A binder at this site on a bacterial iron-sulfur cluster assembly protein has to recognize two kinds of surface at once. One is a helix that mixes oily and polar side chains. The other is a group of strands that offers aromatic rings and backbone hydrogen bonds. The binder here is a nanobody, and every gain, loss or tie described, like every structure, is a computed estimate and not a measurement.

The target: MFDPNKPIVTLTDKAALHVQSLMNKAESDVIGLRVGIKTTGCSGMQYDVQFATEQKPFEDKVEEKGVTLFIDPTAVMFLIGSEMDWQEDKFAARFVFNNPNEIARCGCGESFSVAS

The starting nanobody: QVQLQESGGGLVQAGGSLRLSCTTSGFISSSSIMSWFRQAPGEEREFVGAILIGGGFTDYADSVKGRFTISRDNAKNTFYLQMNSLKTEDTAVYYCARLEFTSLSSGYLVWGQGTQVTVSS

Co-folded model of the target and the binder:
Amino acid sequence: MFDPNKPIVTLTDKAALHVQSLMNKAESDVIGLRVGIKTTGCSGMQYDVQFATEQKPFEDKVEEKGVTLFIDPTAVMFLIGSEMDWQEDKFAARFVFNNPNEIARCGCGESFSVAS
Amino acid sequence: QVQLQESGGGLVQAGGSLRLSCTTSGFISSSSIMSWFRQAPGEEREFVGAILIGGGFTDYADSVKGRFTISRDNAKNTFYLQMNSLKTEDTAVYYCARLEFTSLSSGYLVWGQGTQVTVSS
């Protein structure tokens, strides 16, 4: 269950720091990151991250911890109530979206991840 | 090729302080993220803290917040971890690391060789 007084997506301090790093590399017309979904080969879905130069119609805007995210309307039902984090281990690092209200997964049973 | 070298580890009494150094051979830009991790015997490597060079933003693990500080030498490719109010549970090998993005959503860490910190009671 989400808190209607909170943004539809929150960020950890680690995630915000890494978004800011990407913003420091971005072209001057970039105003934030766009989070969407895309289909994968197992008929599942993955989160998709792109640079955003404008807010598109019907996107939700999240401004948290000094960073701006635009949430693609098709992704809202999968992202609502989630916390964006940055996960690192010895071999790899990536953005992840942790959704405490997760109900369903693709037929292979995988959790959503941010990948491209 | 980026290379990282830690130094400054050693034996220290509980309640004491120690400052670790990390020297990097690579180019540093406003997008560079430098971090510290630690690993106690038999445990997984855990995040300690990170600094984003552009803007000076930092983030720390809850277990060290208020006791540890990451800083940079403006004149050199050197980063520091100042550790105050040390506890026996801070005993670990400490690693310096640098993030390299491979896409907008992922990357990998380049690791140093580590420096041992031992906190005695």

Numbering runs sequentially along each chain, and residues belong to the nanobody unless marked as the target's. At the start, CDR1 and CDR2 lie against the helix, Phe101 of CDR3 spans helix and strands, and the rest of that loop follows the strands. Each step alters the current lead, the best design so far.

The first step puts leucine in place of Ser106, which rests against target Arg94. The design ranks far lower, and no reliable complex is predicted. Both neighbors of Ser106 form backbone hydrogen bonds with a target strand, and a bulkier residue between them may disturb that pairing.

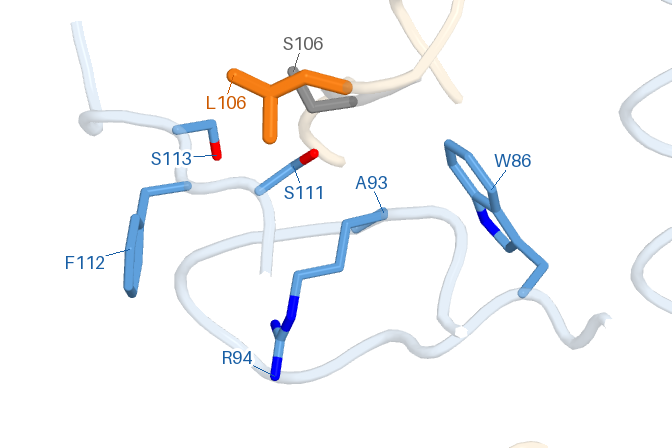
Leucine (orange) in place of Ser106 (gray), with target residues (blue) including Trp86, Ala93 and Arg94. Only one of the repeated predictions is pictured each time, with dashes for its possible hydrogen bonds; some don't hold up in repeat predictions, and the text doesn't count them.

Next come aspartate in place of Ser31 and tryptophan in place of Tyr108. The serine has a backbone hydrogen bond to target Ser21 and touches target Asn24 and Lys25, while the tyrosine grazes target Phe91 and Ala93. The pair ranks far worse. With no dependable model of the complex, neither change can be singled out.

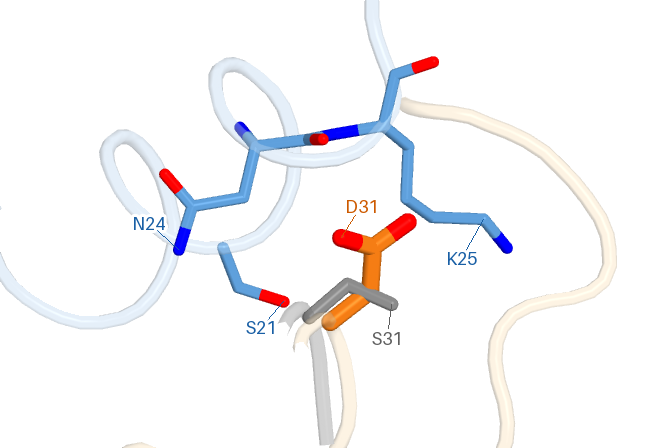
Aspartate in place of Ser31, overlaid on the earlier pose beside target Ser21, Asn24 and Lys25.

The third step puts methionine in place of Ser30, proline in place of Thr58, and phenylalanine in place of both Leu52 and Tyr108. Ser30 hydrogen-bonds through its backbone to target Asn24, Leu52 covers target Leu17, Gln20 and Ser21, and the other two make marginal contact. This variant ranks far lower, and its placement is too uncertain to show why.

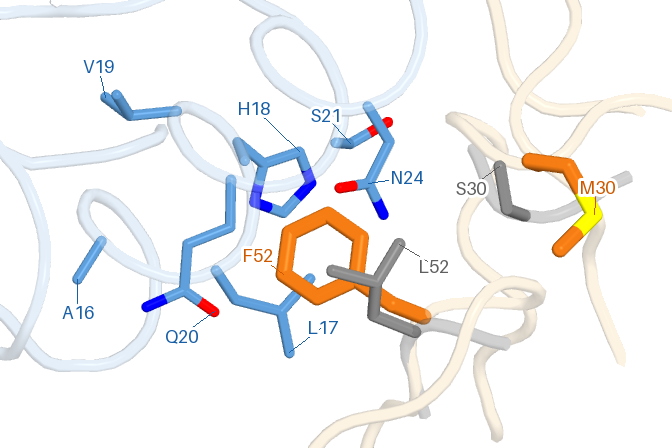
Phenylalanine in place of Leu52 and methionine in place of Ser30, overlaid on the earlier pose near target Leu17, Ser21 and Asn24.

Glycine in place of Ser31 removes the side chain that touches target Asn24 and Lys25. The design ranks higher and becomes the current lead. Those contacts disappear, but the backbone bond to target Ser21 remains. Glycine's conformational freedom may let the loop settle more comfortably against the helix.

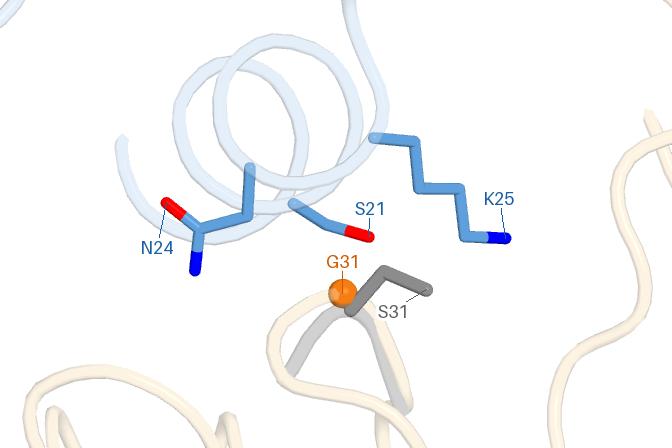
Glycine in place of Ser31, with target Ser21, Asn24 and Lys25.

The fifth step combines valine in place of Ile33, which meets target Leu17, His18 and Ser21, with histidine in place of Leu109, which meets target Glu88. Together they rank far worse. No convincing arrangement of the two proteins emerges, leaving the loss unexplained.

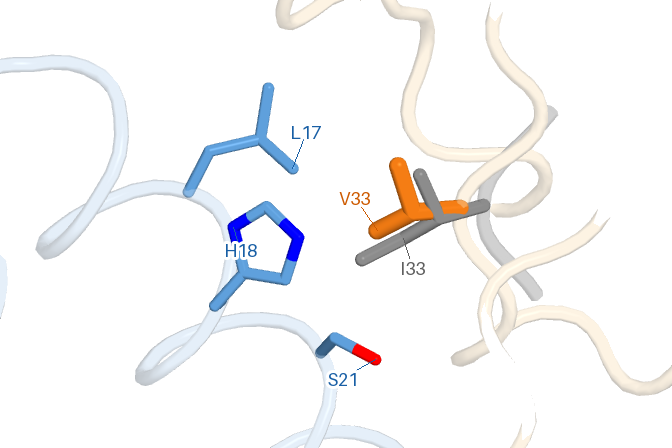
Valine in place of Ile33, overlaid on the earlier pose with target Leu17, His18 and Ser21.

The same positions then receive glutamate in place of Ile33 and alanine in place of Leu109, along with valine in place of Leu99 and tryptophan in place of Ser106. Leu99 touches target Trp86, and Ser106 target Arg94. The result ranks far lower and has no settled pose. A carboxylate beside the target's oily Leu17 is one possible cause.

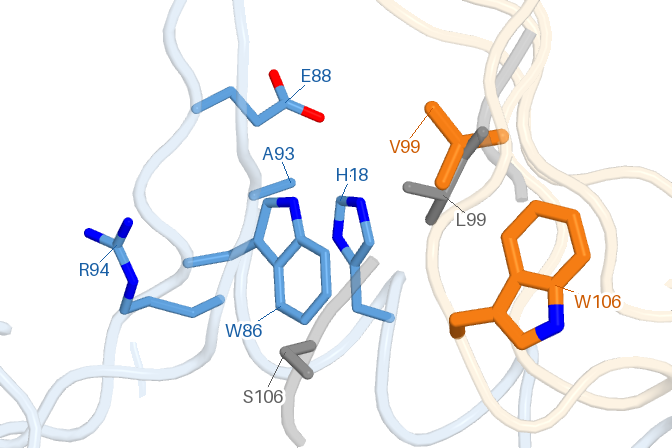
Tryptophan in place of Ser106 and valine in place of Leu99, overlaid on the earlier pose near target Trp86 and Arg94.

Step seven puts glutamine in place of Gly31, leucine in place of Ser105, aspartate in place of Ser106 and tyrosine in place of Gly107. Ser105 and Gly107 pair backbone to backbone with target Phe95 and Ala93, respectively. The design ranks far worse and cannot be placed reliably. Enlarging three consecutive residues may keep the backbones apart.

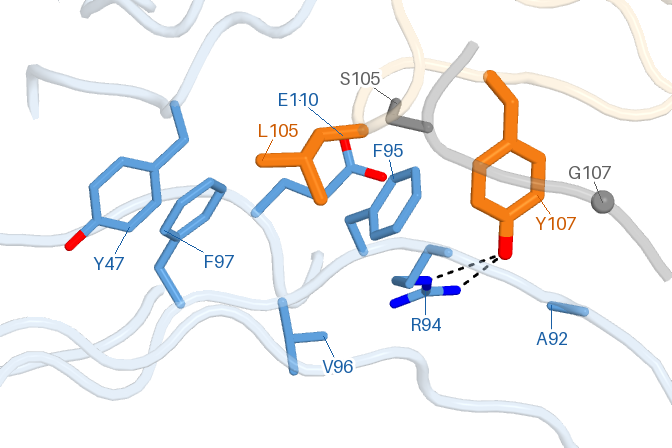
Leucine in place of Ser105 and tyrosine in place of Gly107, near target Ala92, Arg94 and Phe95.

Along the helix, the next step brings proline in place of Gly31, leucine in place of Ile33, isoleucine in place of Leu52 and glutamate in place of Asp59. The first three of these residues contact target Ser21, and Asp59 lies near the like-charged target Asp13. The variant ranks far lower, without a trustworthy complex. Proline's rigidity or the shifted side-chain branching could spoil the fit.

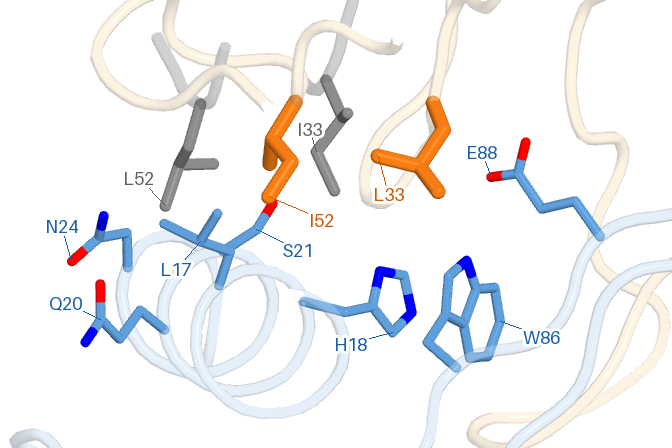
Isoleucine in place of Leu52 and leucine in place of Ile33, near target Leu17, His18 and Ser21.

Serine returns in place of Gly31, together with phenylalanine in place of Leu52, at two positions that touch target Ser21. This design ranks far worse, and its pose is unresolved. The loss exceeds the earlier gain from glycine, which suggests that the phenylalanine carries its own cost.

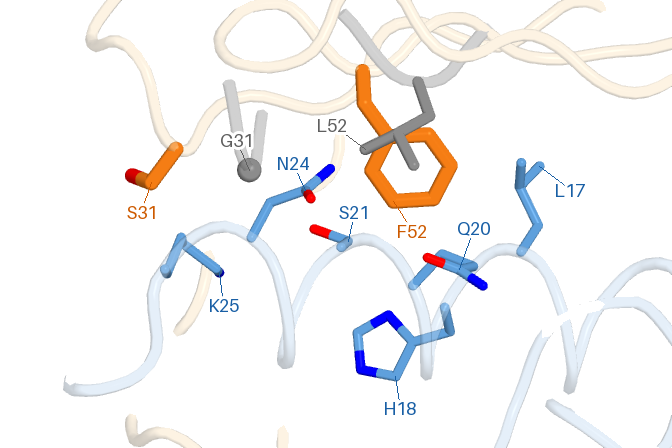
Phenylalanine in place of Leu52 and serine in place of Gly31, near target Leu17, Ser21 and Asn24.

Step ten puts leucine in place of Ser30, valine in place of Ala50, leucine in place of Phe57 and tyrosine in place of Asp59. In order, the old residues bond to the target's Asn24, brush its Leu17, rest on its Gln20 and approach its Asp13. The combination ranks far lower and yields no credible interface to interpret.

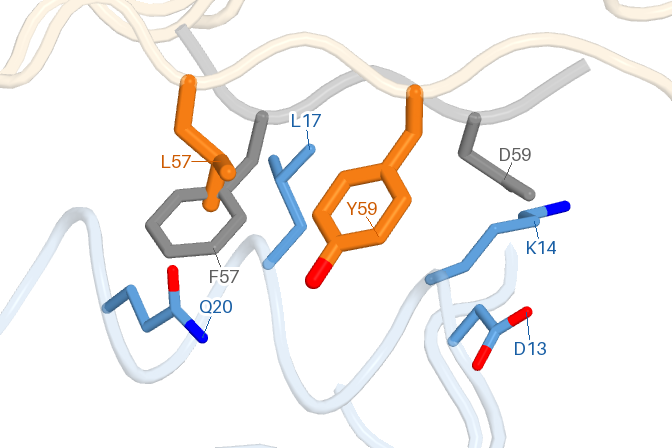
Tyrosine in place of Asp59 and leucine in place of Phe57, with target Asp13, Lys14, Leu17 and Gln20.

Threonine in place of Ser30, the partner of target Asn24, comes with methionine in place of Tyr108, which skims target Phe91 and Ala93. The pair ranks far worse. Thr30 loses the backbone bond and hardly reaches target Asn24, while Met108 only brushes target Phe91. The lost bond is a plausible cause, though neither change is tested alone.

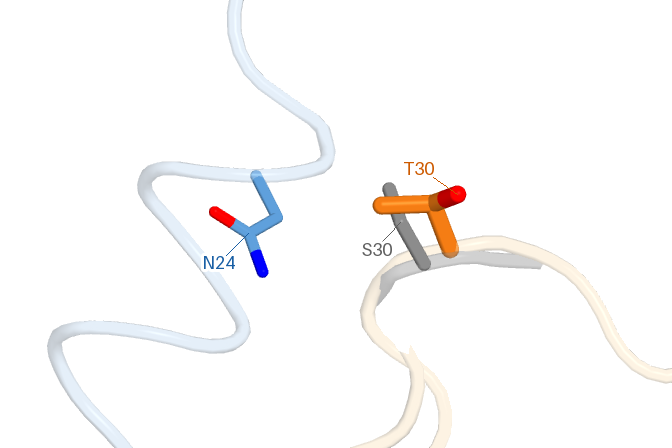
Threonine in place of Ser30, beside target Asn24.

The twelfth step puts leucine in place of Ile28, which has no lasting contact, and tyrosine in place of Phe101, which lies against target Ser21, Leu22 and Trp86. The design ranks better, and both changes enter the current lead. Tyr101 keeps that packing, reaches target Lys25, and hydrogen-bonds to target Ser21 and the backbone of target His18. Its hydroxyl appears to suit the polar rim of an oily patch, although Leu28, still without steady contact, may help indirectly.

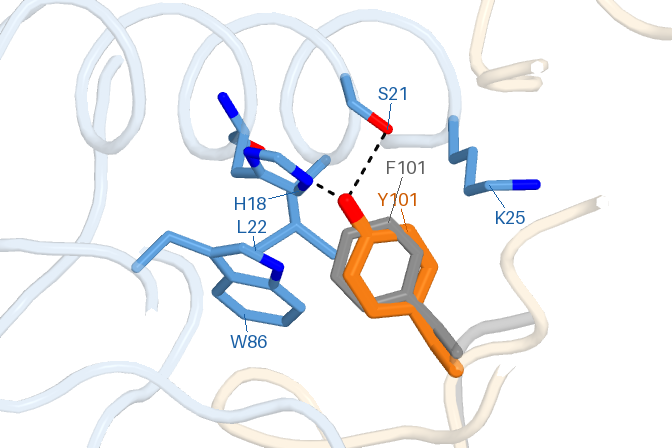
Tyrosine in place of Phe101, with target His18, Ser21, Leu22, Lys25 and Trp86.

Valine in place of Ile33 and histidine in place of Leu109 now recur, joined by serine in place of Phe57 and isoleucine in place of Thr102. Ile33 sits on the helix and Leu109 on target Glu88, while Phe57 by now only grazes target Leu17 and Thr102 has no steady partner. The set ranks higher and becomes the current lead. His109 adds a hydrogen bond to target Glu88, plausibly suiting a carboxylate better than leucine does. Val33 keeps only target Leu17, and Ser57 and Ile102 add no contacts. Since two of these changes fared badly in step five, their effect seems to depend on the surrounding sequence.

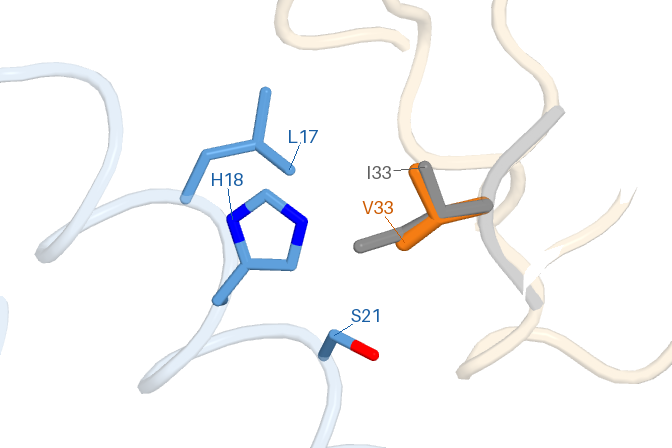
Valine in place of Ile33, with target Leu17, His18 and Ser21.

Step fourteen puts aspartate in place of Gly31, arginine in place of Tyr101, threonine in place of Ser105 and tyrosine in place of His109, all residues that hydrogen-bond to the target. It ranks lower. The first three positions keep their bonds, but Arg101 lacks the ring's packing against target Lys25 and Trp86, and Tyr109 bonds to target Trp86 instead of Glu88. Either difference could contribute, as could contacts lost by Arg45 and Leu104.

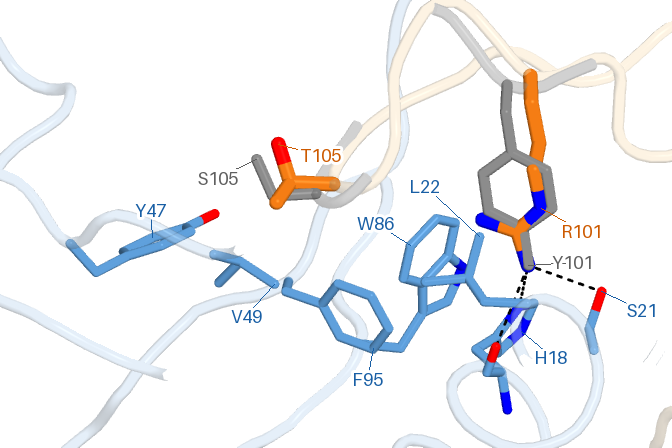
Threonine in place of Ser105 and arginine in place of Tyr101, near target Leu22, Val49, Trp86 and Phe95.

Aspartate in place of Leu52 alters the residue covering target Leu17, Gln20 and Ser21. The design ranks far worse. Asp52 gains a hydrogen bond to target Asn24 but leaves target Gln20, and Ser30 loses its packing. The new bond probably cannot repay the cost of stripping water from a charge beside target Leu17.

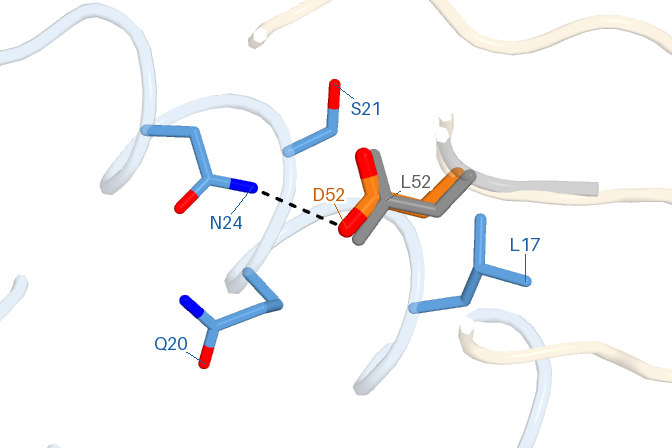
Aspartate in place of Leu52, with target Leu17, Gln20, Ser21 and Asn24.

Phenylalanine in place of Leu52, this time alone, presents a ring to the same patch. It ranks far lower. The ring touches target Leu17 and His18, abandons target Gln20 and Ser21, and seems to crowd Val33, which loses target Leu17. Shape apparently matters here as well as hydrophobicity.

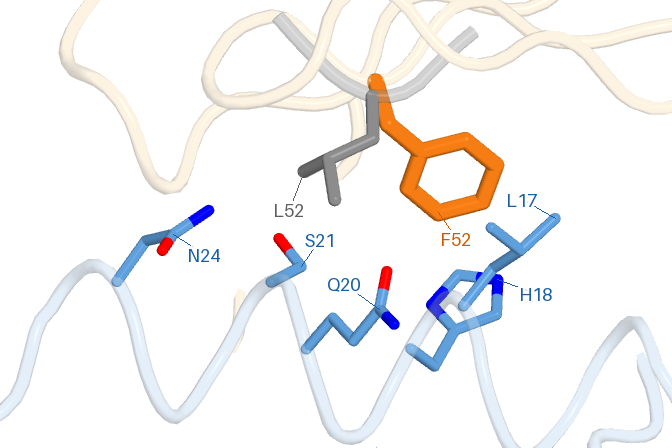
Phenylalanine in place of Leu52, near target Leu17, His18, Gln20 and Ser21.

Another step puts asparagine in place of Leu52 and phenylalanine in place of Tyr101, both on the helix, and arginine in place of Ser105 and Ser106, along the strands. The variant ranks far worse, with no well-defined complex. The missing tyrosine hydroxyl, a polar residue at 52 and new positive charges near target Arg94 are all possible liabilities.

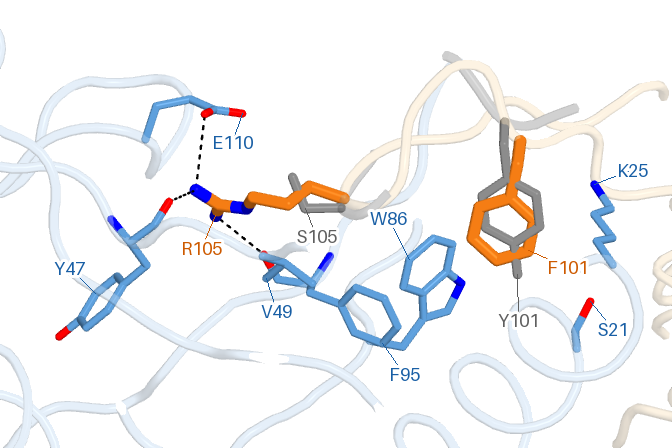
Arginine in place of Ser105 and phenylalanine in place of Tyr101, near target Ser21, Val49, Trp86 and Phe95.

Aspartate in place of Ser30, which bonds to target Asn24, accompanies tyrosine in place of Asp59, which touches target Lys14 near target Asp13. The design ranks about the same, so the current lead stands. Asp30 preserves the backbone bond, and Tyr59 lies against both charged target residues. Removing the apparent repulsion brings no net benefit in this pairing.

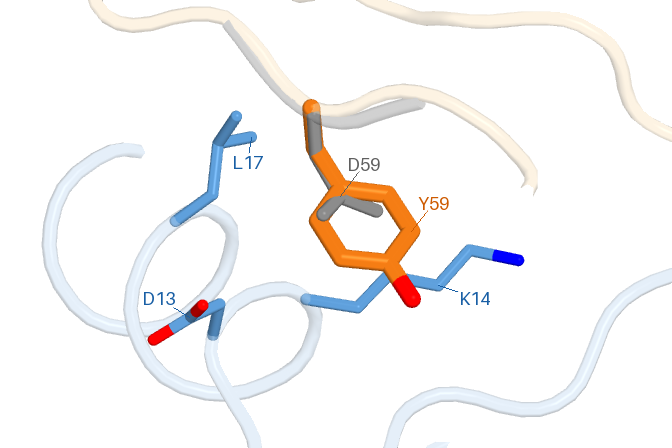
Tyrosine in place of Asp59, with target Asp13, Lys14 and Leu17.

Tryptophan in place of Gly107 adds a side chain where the backbone pairs with target Ala93. The design ranks far lower. The indole touches target Leu22, Trp86, Ala93 and Arg94, but the backbone bonds at 105 and 107 vanish and Tyr101 loses target Trp86. The ring probably wedges the loop away from the strand.

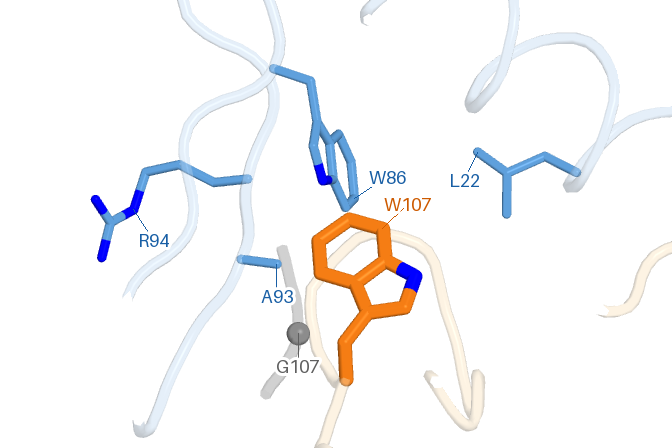
Tryptophan in place of Gly107, with target Leu22, Trp86, Ala93 and Arg94.

The best design overall comes from step thirteen and carries Leu28, Gly31, Val33, Ser57, Tyr101, Ile102 and His109. It ranks far higher than the start, and its interface is predicted with confidence.

Its sequence: QVQLQESGGGLVQAGGSLRLSCTTSGFLSSGSVMSWFRQAPGEEREFVGAILIGGGSTDYADSVKGRFTISRDNAKNTFYLQMNSLKTEDTAVYYCARLEYISLSSGYHVWGQGTQVTVSS

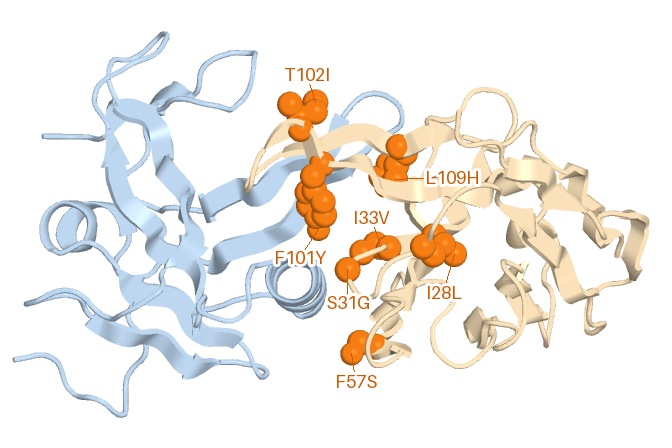
The final complex, with the target pale blue, the nanobody pale orange and side chains that differ from the start as orange spheres.

Against the target's helix, the predictions favor glycine at 31, a residue at 30 that preserves the backbone bond to target Asn24, and aliphatic side chains at 33 and 52 around target Leu17. At 52, leucine is strongly preferred to aspartate or phenylalanine. Between helix and strands, they favor designs with tyrosine at 101, whose ring meets target Leu22 and Trp86 while its hydroxyl bonds to the helix. The best design also offers target Glu88 a hydrogen-bonding histidine at 109, though neither this residue nor the tyrosine is tested alone.

Along the strands, the predictions favor small residues at 105 through 107, which leave the backbone free to pair with target Phe95 and Ala93. Leu99, Leu104 and the framework's Phe37, Phe47 and Trp111 supply further packing. The changes to avoid are bulk at 106 or 107 and a carboxylate or ring at 52, since in these models new contacts do not make up for disturbed backbone pairing or a poorer fit on the helix.